Interviewer: How does a nanobody grip a helical surface where aromatic side chains lie among amides and charges? The target is RNA polymerase sigma-70 factor.

Target sequence: MIAATSDIIFWDRFQQGDATAFEMLFNQQWEPLMRYACSIIEDHALVQDVLQNFFIELWQKRTTLPRPESVQAFLVFMLRHRLLNALRSEDIRSRHEQGFAKLVDQEEGHTASQLYMKEVYAQLHHYVDSLPPRMRQVFYMHRMEHKTVAEIASLLNASEQTIRNQLNTATKRLRLQLKSSFLTLFL

Starting nanobody: QVQLAESGGGLVQAGGSLRLSCAASGRNFRVIFMGWFRQAPGKERDFVAGIVVSSGTKYYADSVKGRFTITRDNYKNTLYLQMDSLKPEDTAVYYCKGLFLVRDEDTLADVWGQGTLVTVSS

This is the structural model for those sequences.
């Protein structure tokens, strides 16, 4: 109860550039987030790498982050998407199939996650709508529906190379538009 | 700016031991996290061990658990990796990494060392 109140105070200060407040958040959240991710993904070295980069990115994007109702719930939501992104390649995904499936299930079955997802995708949707229609379709199928490049190529009667090129181009365009926004963490 | 310098690498026989050191230097900084990574030829860089400084909590990759011990000298800002029961599979360039709070610039620095080679012969 008192720790939850302290979390949001540290969040506000961290967004304003208080690196000591960020250190406090790091110390409070690192172990619970590490335990969460390791309970899903057996490759703990991958988890460690993803989690370290996640905190660095949080600091870099701090001024663009929303103010969450629950710091821990928001961080779990964001970490889940970073883990999905890290597992997205077909080779890595096949070695972590159960973990990937659990992450997708949690995306759909968690009320707080659904609320944050709606808010994030509403903001991303503005930028994704600026993509050419085919590129937009391919991006959505890959990022939101979690289809592999091979699956998309089959569904759209296109080569895998064409799909990879469209995804790369879409990602580059979105990164240019989003610049320093935390929304880049969902690409 | 904070800098990291590794030392202690070398050639060792399988079953042997080495102790790596990583000294952090700079002005007006605090250490949030320090850790060791390694990169074998033709492979990606893998996490080995790390310490969250405030709690003292230590993390190890499964492949080194029970054989490697990470410690830190808080006064000297020096990180150590004691590597025991070394195997040929442990052959890699070992990198020190740190996350630092730099007070002069009120920012965080993500810093890598230059690496030190460990070769374990069979």
């Amino acid at each position: 109860m008192i720790a939850a109140t302290s979390d949001i105070i540290f969040w506000d200060r961290f967004q304003q550039g208080d690196a000591t407040a960020f250190e406090m958040l790091f110390n409070q959240q690192w172990e619970p987030l590490m335990r969460y991710a390791c309970s899903i993904i057996e490759d703990h070295a991958l988890v460690q790498d993803v989690l370290q980069n996640f905190f660095i990115e949080l600091w870099q994007k701090r001024t663009t982050l929303p103010r969450p109702e629950s710091v821990q719930a928001f961080l779990v939501f964001m970490l889940r998407h970073r883990l999905l992104n890290a597992l997205r390649s077909e080779d890595i995904r096949s070695r972590h199939e159960q973990g990937f499936a659990k992450l997708v299930d949690q995306e759909e079955g968690h009320t707080a996650s659904q609320l944050y997802m709606k808010e994030v995708y509403a903001q991303l949707h503005h930028y994704v709508d600026s993509l050419p229609p085919r590129m937009r379709q391919v991006f959505y199928m890959h990022r939101m529906e979690h289809k592999t490049v091979a699956e998309i190529a089959s569904l759209l009667n296109a080569s895998e190379q064409t799909i990879r090129n469209q995804l790369n181009t879409a990602t580059k365009r979105l990164r240019l538009q989003l610049k320093s926004s935390f929304l880049t963490l969902f690409l | 700016q904070v800098q990291l310098a590794e030392s202690g690498g070398g050639l060792v026989q399988a079953g042997g031991s080495l102790r790596l050191s990583c000294a952090a230097s700079g002005r007006n900084f605090r250490v949030i996290f320090m850790g060791w990574f390694r990169q074998a030829p033709g492979k990606e860089r893998d996490f080995v061990a790390g310490i969250v400084v405030s709690s003292g909590t230590k993390y190890y990759a499964d492949s080194v658990k029970g054989r490697f011990t990470i410690t830190r000298d808080n006064y000297k800002n020096t990180l150590y990796l004691q590597m025991d029961s070394l195997k040929p599979e442990d052959t890699a360039v070992y990198y020190c990494k740190g996350l630092f709070l730099v007070r002069d610039e009120d920012t965080l620095a993500d810093v890598w060392g230059q690496g030190t080679l460990v070769t374990v012969s069979s």

Designer: It must cover the greasy parts while leaving polar groups with partners or water. All structures and outcomes here are computed, not measured. Numbering runs sequentially along each chain, without an antibody scheme. Each trial modifies the incumbent, the best design so far.

Interviewer: Does Y59R retain, exceed or fall short of the starting design's binding?

Designer: It falls far short in the prediction. The binder's Tyr59, in CDR2, hydrogen-bonds to the target's Trp30 and lies against Trp30 and Met34. Arginine yields no reliable pose, perhaps because this patch needs a ring.

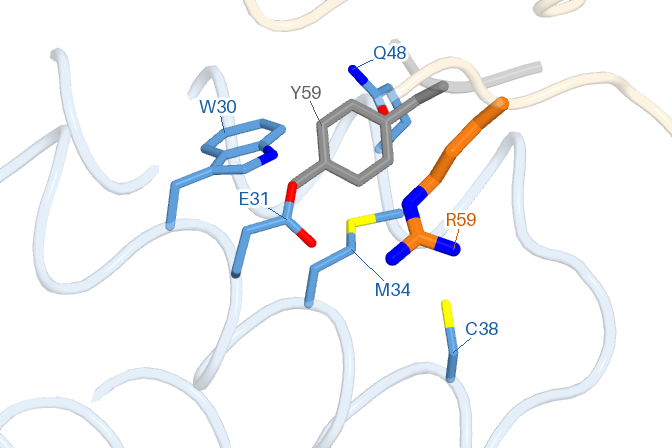
Y59R near target Trp30 and Met34, with the old side chain gray, the new orange and target residues blue. Dashes in these pictures mark polar contacts in a single prediction; the text follows the consensus of the predictions, so the two can differ.

Interviewer: Would you expect I32F to destabilise the complex?

Designer: No, it is likely stabilised, and this becomes the incumbent. In CDR1, isoleucine touches the target's Glu23 and Phe26; phenylalanine also reaches Phe22, plausibly filling out an aromatic cluster. The pose shifts, bringing the binder's Arg30 against target Ala19 and Thr20.

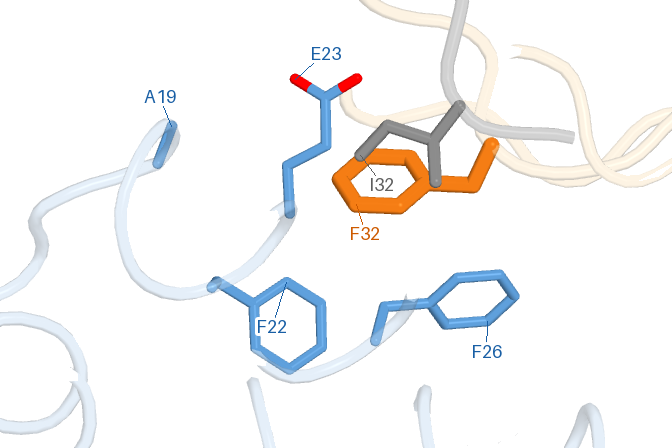
I32F with target Phe22, Glu23 and Phe26.

Interviewer: Is F33P+T57A expected to increase affinity?

Designer: No, a large decrease is expected, with no dependable pose. The swaps remove a CDR1 ring from the target's Trp30 and Gln48, and a CDR2 hydrogen bond to its Glu31. Proline may also distort the backbone.

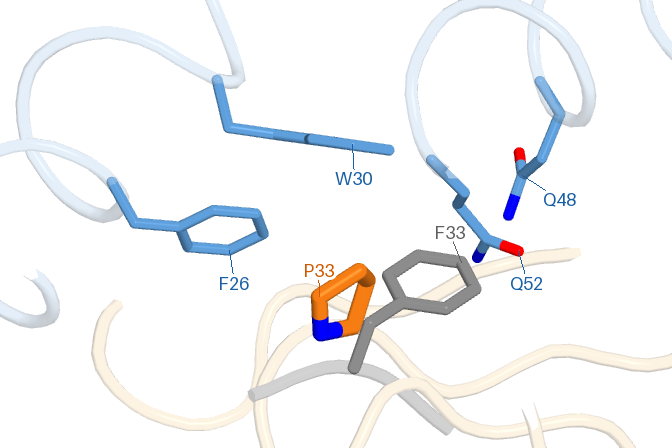
F33P with target Trp30 and Gln48.

Interviewer: What is the expected affinity change for T57N+A109Q?

Designer: An increase, so both swaps carry forward. The contacts don't explain it: Asn57 gives up threonine's hydrogen bond to target Glu31, and CDR3 position 109 only grazes target Ile56 before and after. Elsewhere, the binder's Lys97 gains contact with target Gln52.

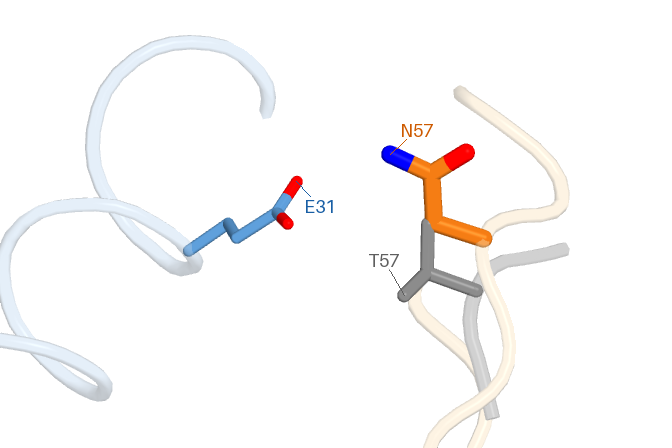
T57N beside target Glu31.

Interviewer: Would S54D+L99F bind better or worse than the incumbent?

Designer: Far worse, by prediction, with no convincing placement. The binder's Ser54 hydrogen-bonds to target Asn27, while its CDR3 Leu99 nestles among target Phe26, Gln52 and Ile56. Either added charge or added bulk could be responsible.

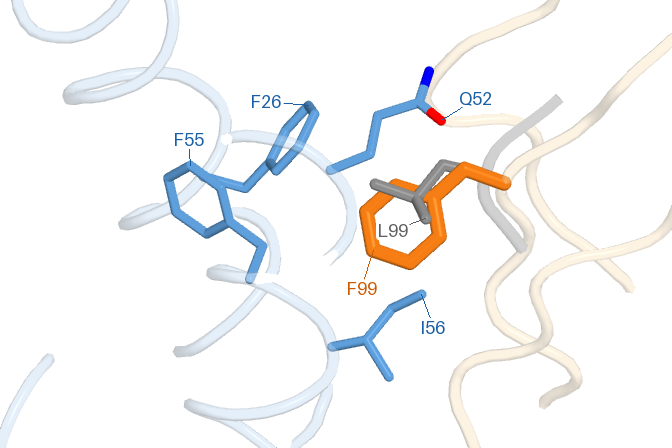
L99F among target Phe26, Gln52 and Ile56.

Interviewer: How does D106W+T107I measure up to the incumbent?

Designer: Its predicted binding falls far short, and the pose is uncertain. In CDR3, Asp106 forms a salt bridge with target Arg62 and a backbone hydrogen bond to target Trp59, which Thr107 merely brushes. Tryptophan cannot replace that charge pairing, a possible cause.

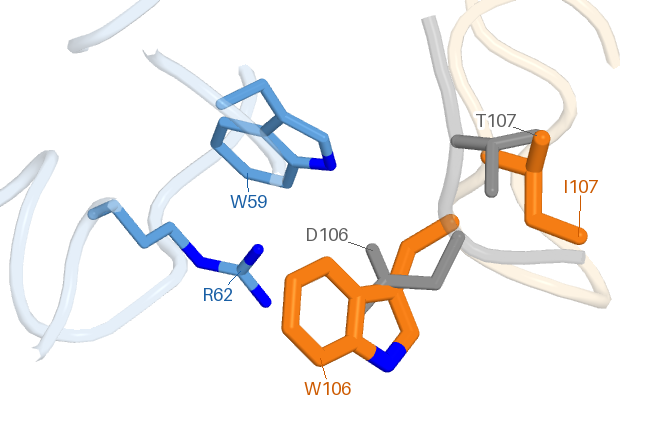
D106W+T107I near target Trp59 and Arg62.

Interviewer: Would F33Y+V52N destabilise the complex?

Designer: No, stability likely stays the same, and the incumbent stands. Tyr33's hydroxyl adds a hydrogen bond to target Gln48. In CDR2, Asn52 loses valine's contact with target Trp30 but bonds to target Asn27. Gains and losses may cancel.

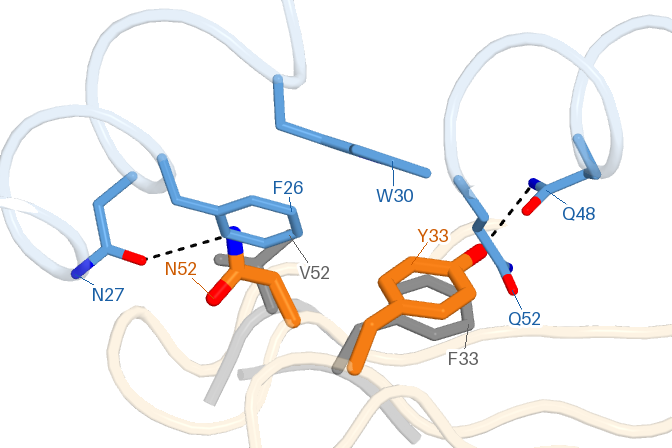
F33Y+V52N with target Asn27, Trp30 and Gln48.

Interviewer: Should L101V+L108V raise affinity?

Designer: No, a large drop is expected. Both CDR3 side chains shorten: position 101 loses the target's Trp59, position 108 loses its Phe55 and Ile56, and the pose moves. Leucine's reach seems to matter at one or both.

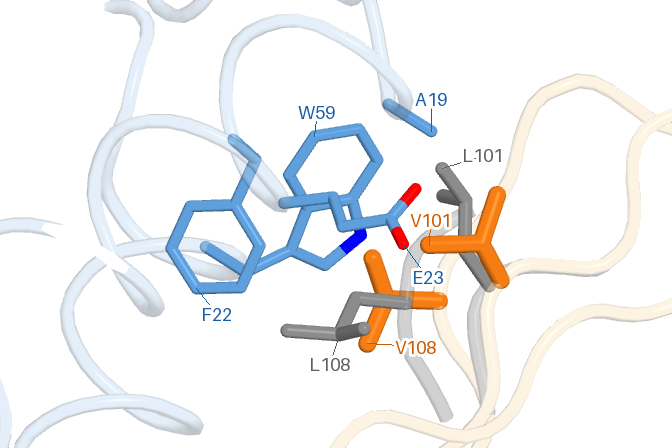
L101V+L108V with target Ala19, Phe22 and Trp59.

Interviewer: What affinity change is expected from D106M?

Designer: A large decrease, without a trustworthy pose. This time the binder's Asp106 changes alone, which supports the inference that its salt bridge to target Arg62 anchors the loop.

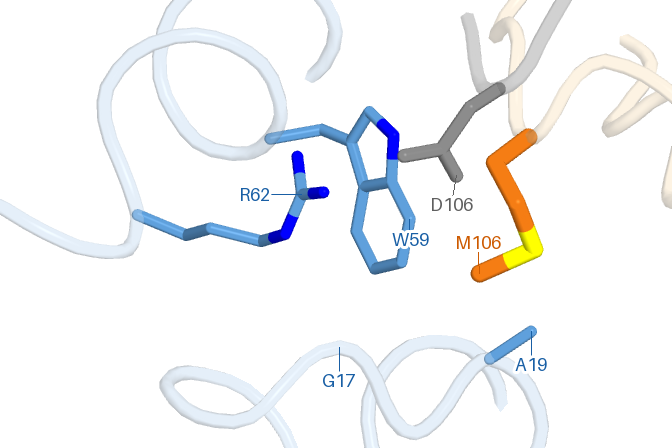
D106M near target Trp59 and Arg62.

Interviewer: Would L108F bind better or worse?

Designer: Neither; it is predicted to be about the same, so leucine stays. Phenylalanine keeps the contacts with the target's Phe22, Phe55, Ile56 and Trp59, and adds Phe26. This hydrophobic pocket apparently accepts more bulk without rewarding it.

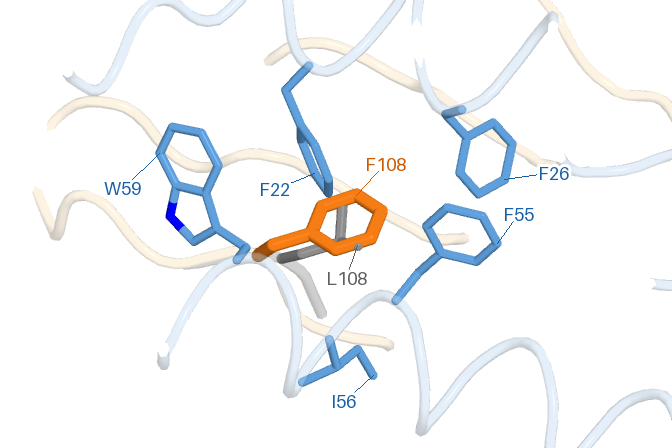
L108F among target Phe22, Phe26, Phe55, Ile56 and Trp59.

Interviewer: Does S55K retain, exceed or fall short of the incumbent's binding?

Designer: It retains it in the model and is not adopted. In CDR2, serine skims target Asn27 and lysine rests against it, while the binder's Val52 loses target Phe26. Lysine finds no salt bridge, perhaps explaining the lack of gain.

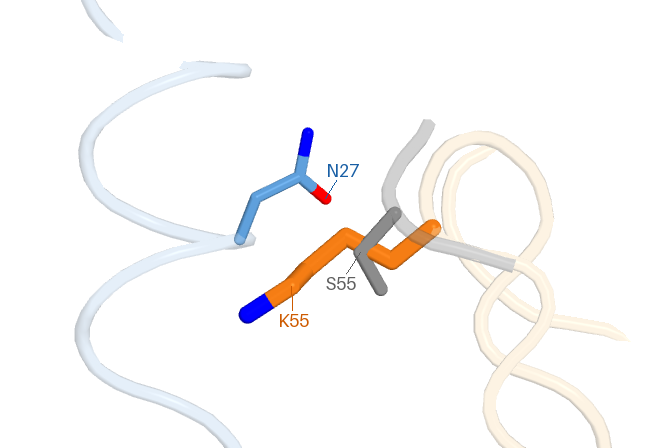
S55K beside target Asn27.

Interviewer: Would you expect F33Y+D110H to destabilise the complex?

Designer: No, it is likely stabilised, giving a new incumbent. Tyr33 keeps phenylalanine's contacts with target Trp30 and Gln52 and hydrogen-bonds to Gln48. In CDR3, aspartate touches only target Ile56; histidine also meets Gln52 and bonds to Asn53. Both plausibly suit this amide-rich helix, though neither is tested alone.

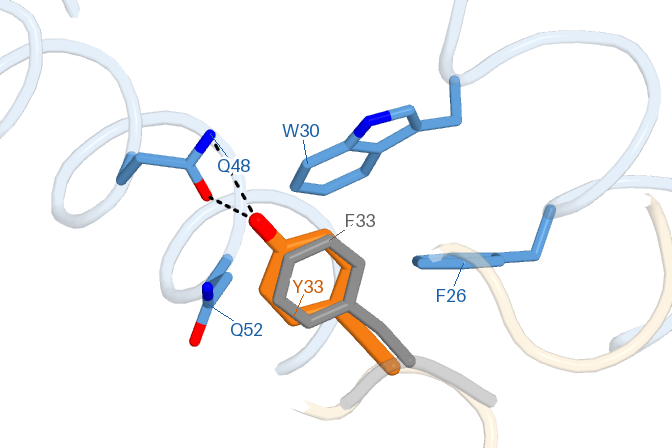
F33Y with target Trp30, Gln48 and Gln52.

Interviewer: Is R103P+H110M expected to increase affinity?

Designer: No change is expected, so neither swap is kept. In CDR3, Pro103 gives up arginine's contact with target Ala19. Met110 still covers target Gln52 and Ile56 without bonding to Asn53, suggesting that bond is dispensable.

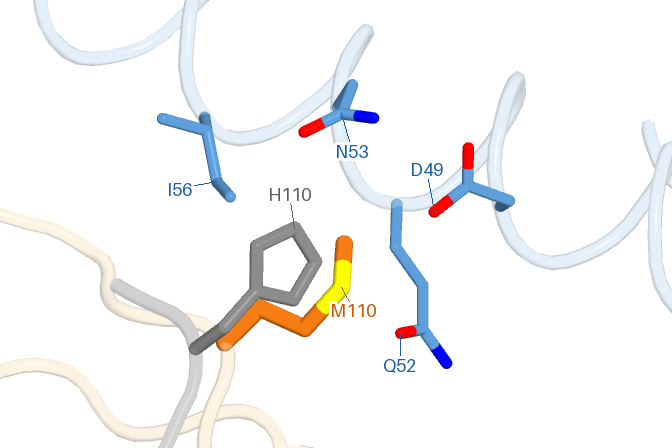
H110M with target Gln52, Asn53 and Ile56.

Interviewer: What is the expected affinity change for V52A?

Designer: None to speak of, and valine stays. It lies against target Phe26 and Trp30, whereas alanine hardly reaches Trp30. The binder's Tyr59 gains a hydrogen bond to that tryptophan, which may compensate.

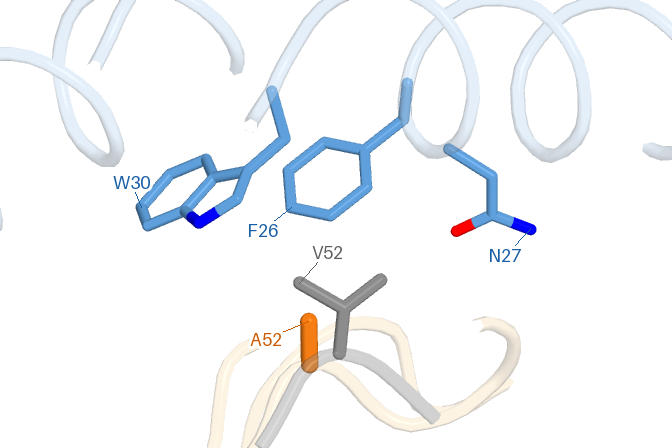
V52A near target Phe26 and Trp30.

Interviewer: Would R30H+L108D bind better or worse?

Designer: Much worse, the prediction says, with no settled pose. The binder's Arg30 forms a salt bridge with target Glu23 and a hydrogen bond to Thr20, and histidine is shorter and mostly neutral. Asp108 would put charge into the hydrophobic pocket that leucine fills. Either could be costly.

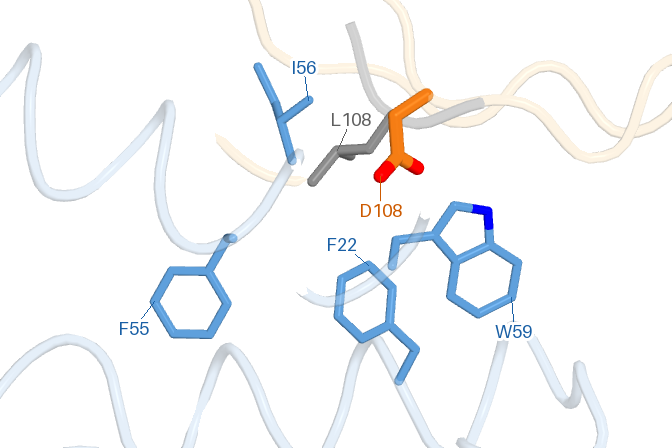
L108D among target Phe22, Phe55, Ile56 and Trp59.

Interviewer: Where does L99N+R103K stand against the incumbent?

Designer: Far short in predicted binding, with no credible placement. Lys103 preserves arginine's charge near target Ala19, so I suspect Asn99, which puts a polar amide where leucine meets target Phe26 and Ile56. The pairing leaves that unproven.

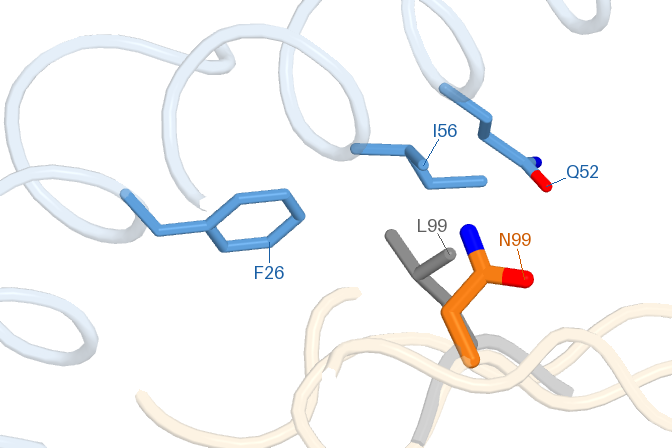
L99N near target Phe26, Gln52 and Ile56.

Interviewer: Would L99F alone destabilise the complex?

Designer: Yes, it is likely much destabilised. The ring keeps leucine's contacts and adds target Phe55, while the binder's Tyr33 loses target Gln52. Crowding is a plausible reason, and this swap could account for the earlier S54D+L99F result.

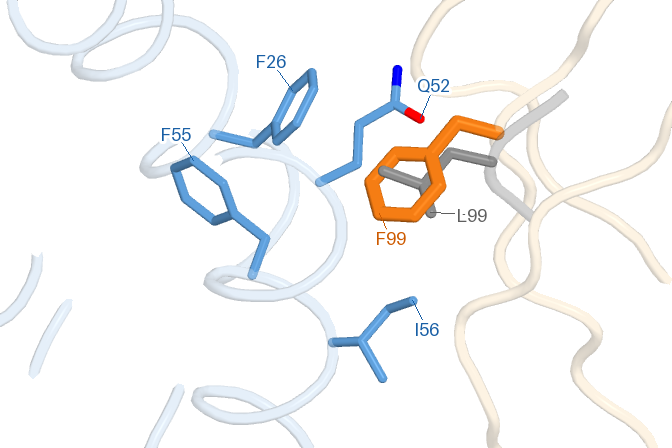
L99F with target Phe26, Gln52, Phe55 and Ile56.

Interviewer: Should Y33T increase affinity?

Designer: No change is expected, and tyrosine stays. Threonine leaves target Trp30 and Gln48, instead touching Phe26 and hydrogen-bonding to Gln52. The binder's Asn57 and Tyr59 form new hydrogen bonds, which may offset the missing ring.

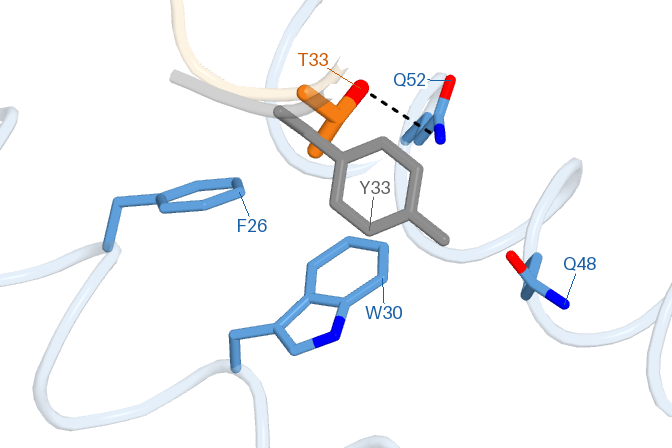
Y33T with target Phe26, Trp30, Gln48 and Gln52.

Interviewer: Which design is best overall?

Designer: The one carrying I32F+F33Y+T57N+A109Q+D110H. Its modelled interface is confident, and it is predicted to bind far better than the start.

Final sequence: QVQLAESGGGLVQAGGSLRLSCAASGRNFRVFYMGWFRQAPGKERDFVAGIVVSSGNKYYADSVKGRFTITRDNYKNTLYLQMDSLKPEDTAVYYCKGLFLVRDEDTLQHVWGQGTLVTVSS

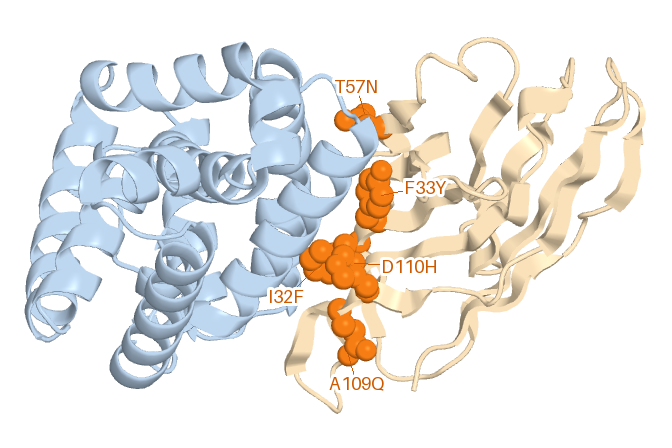
The final complex, target pale blue and binder pale orange, with changed side chains as orange spheres.

Interviewer: What does this target want from a binder?

Designer: The predictions favor hydrophobic side chains of the right size over the target's Phe22, Phe26, Phe55, Ile56 and Trp59. On the binder, that means phenylalanine at 32, leucine at 99, and leucine or phenylalanine at 108, probably with Leu101 retained. Around that core, they favor binder Tyr59 against target Trp30, binder Asp106 paired with target Arg62 and, less certainly, binder Arg30 paired with target Glu23. Binder Tyr33 and His110 suit the target's amides but appear replaceable, and positions 52 and 55 tolerate the changes tried.

The predictions argue against arginine at binder position 59, phenylalanine at 99 and losing the acid at 106. Paired swaps also caution against proline at 33, shortening both 101 and 108, and putting polar or charged groups at 99 or 108.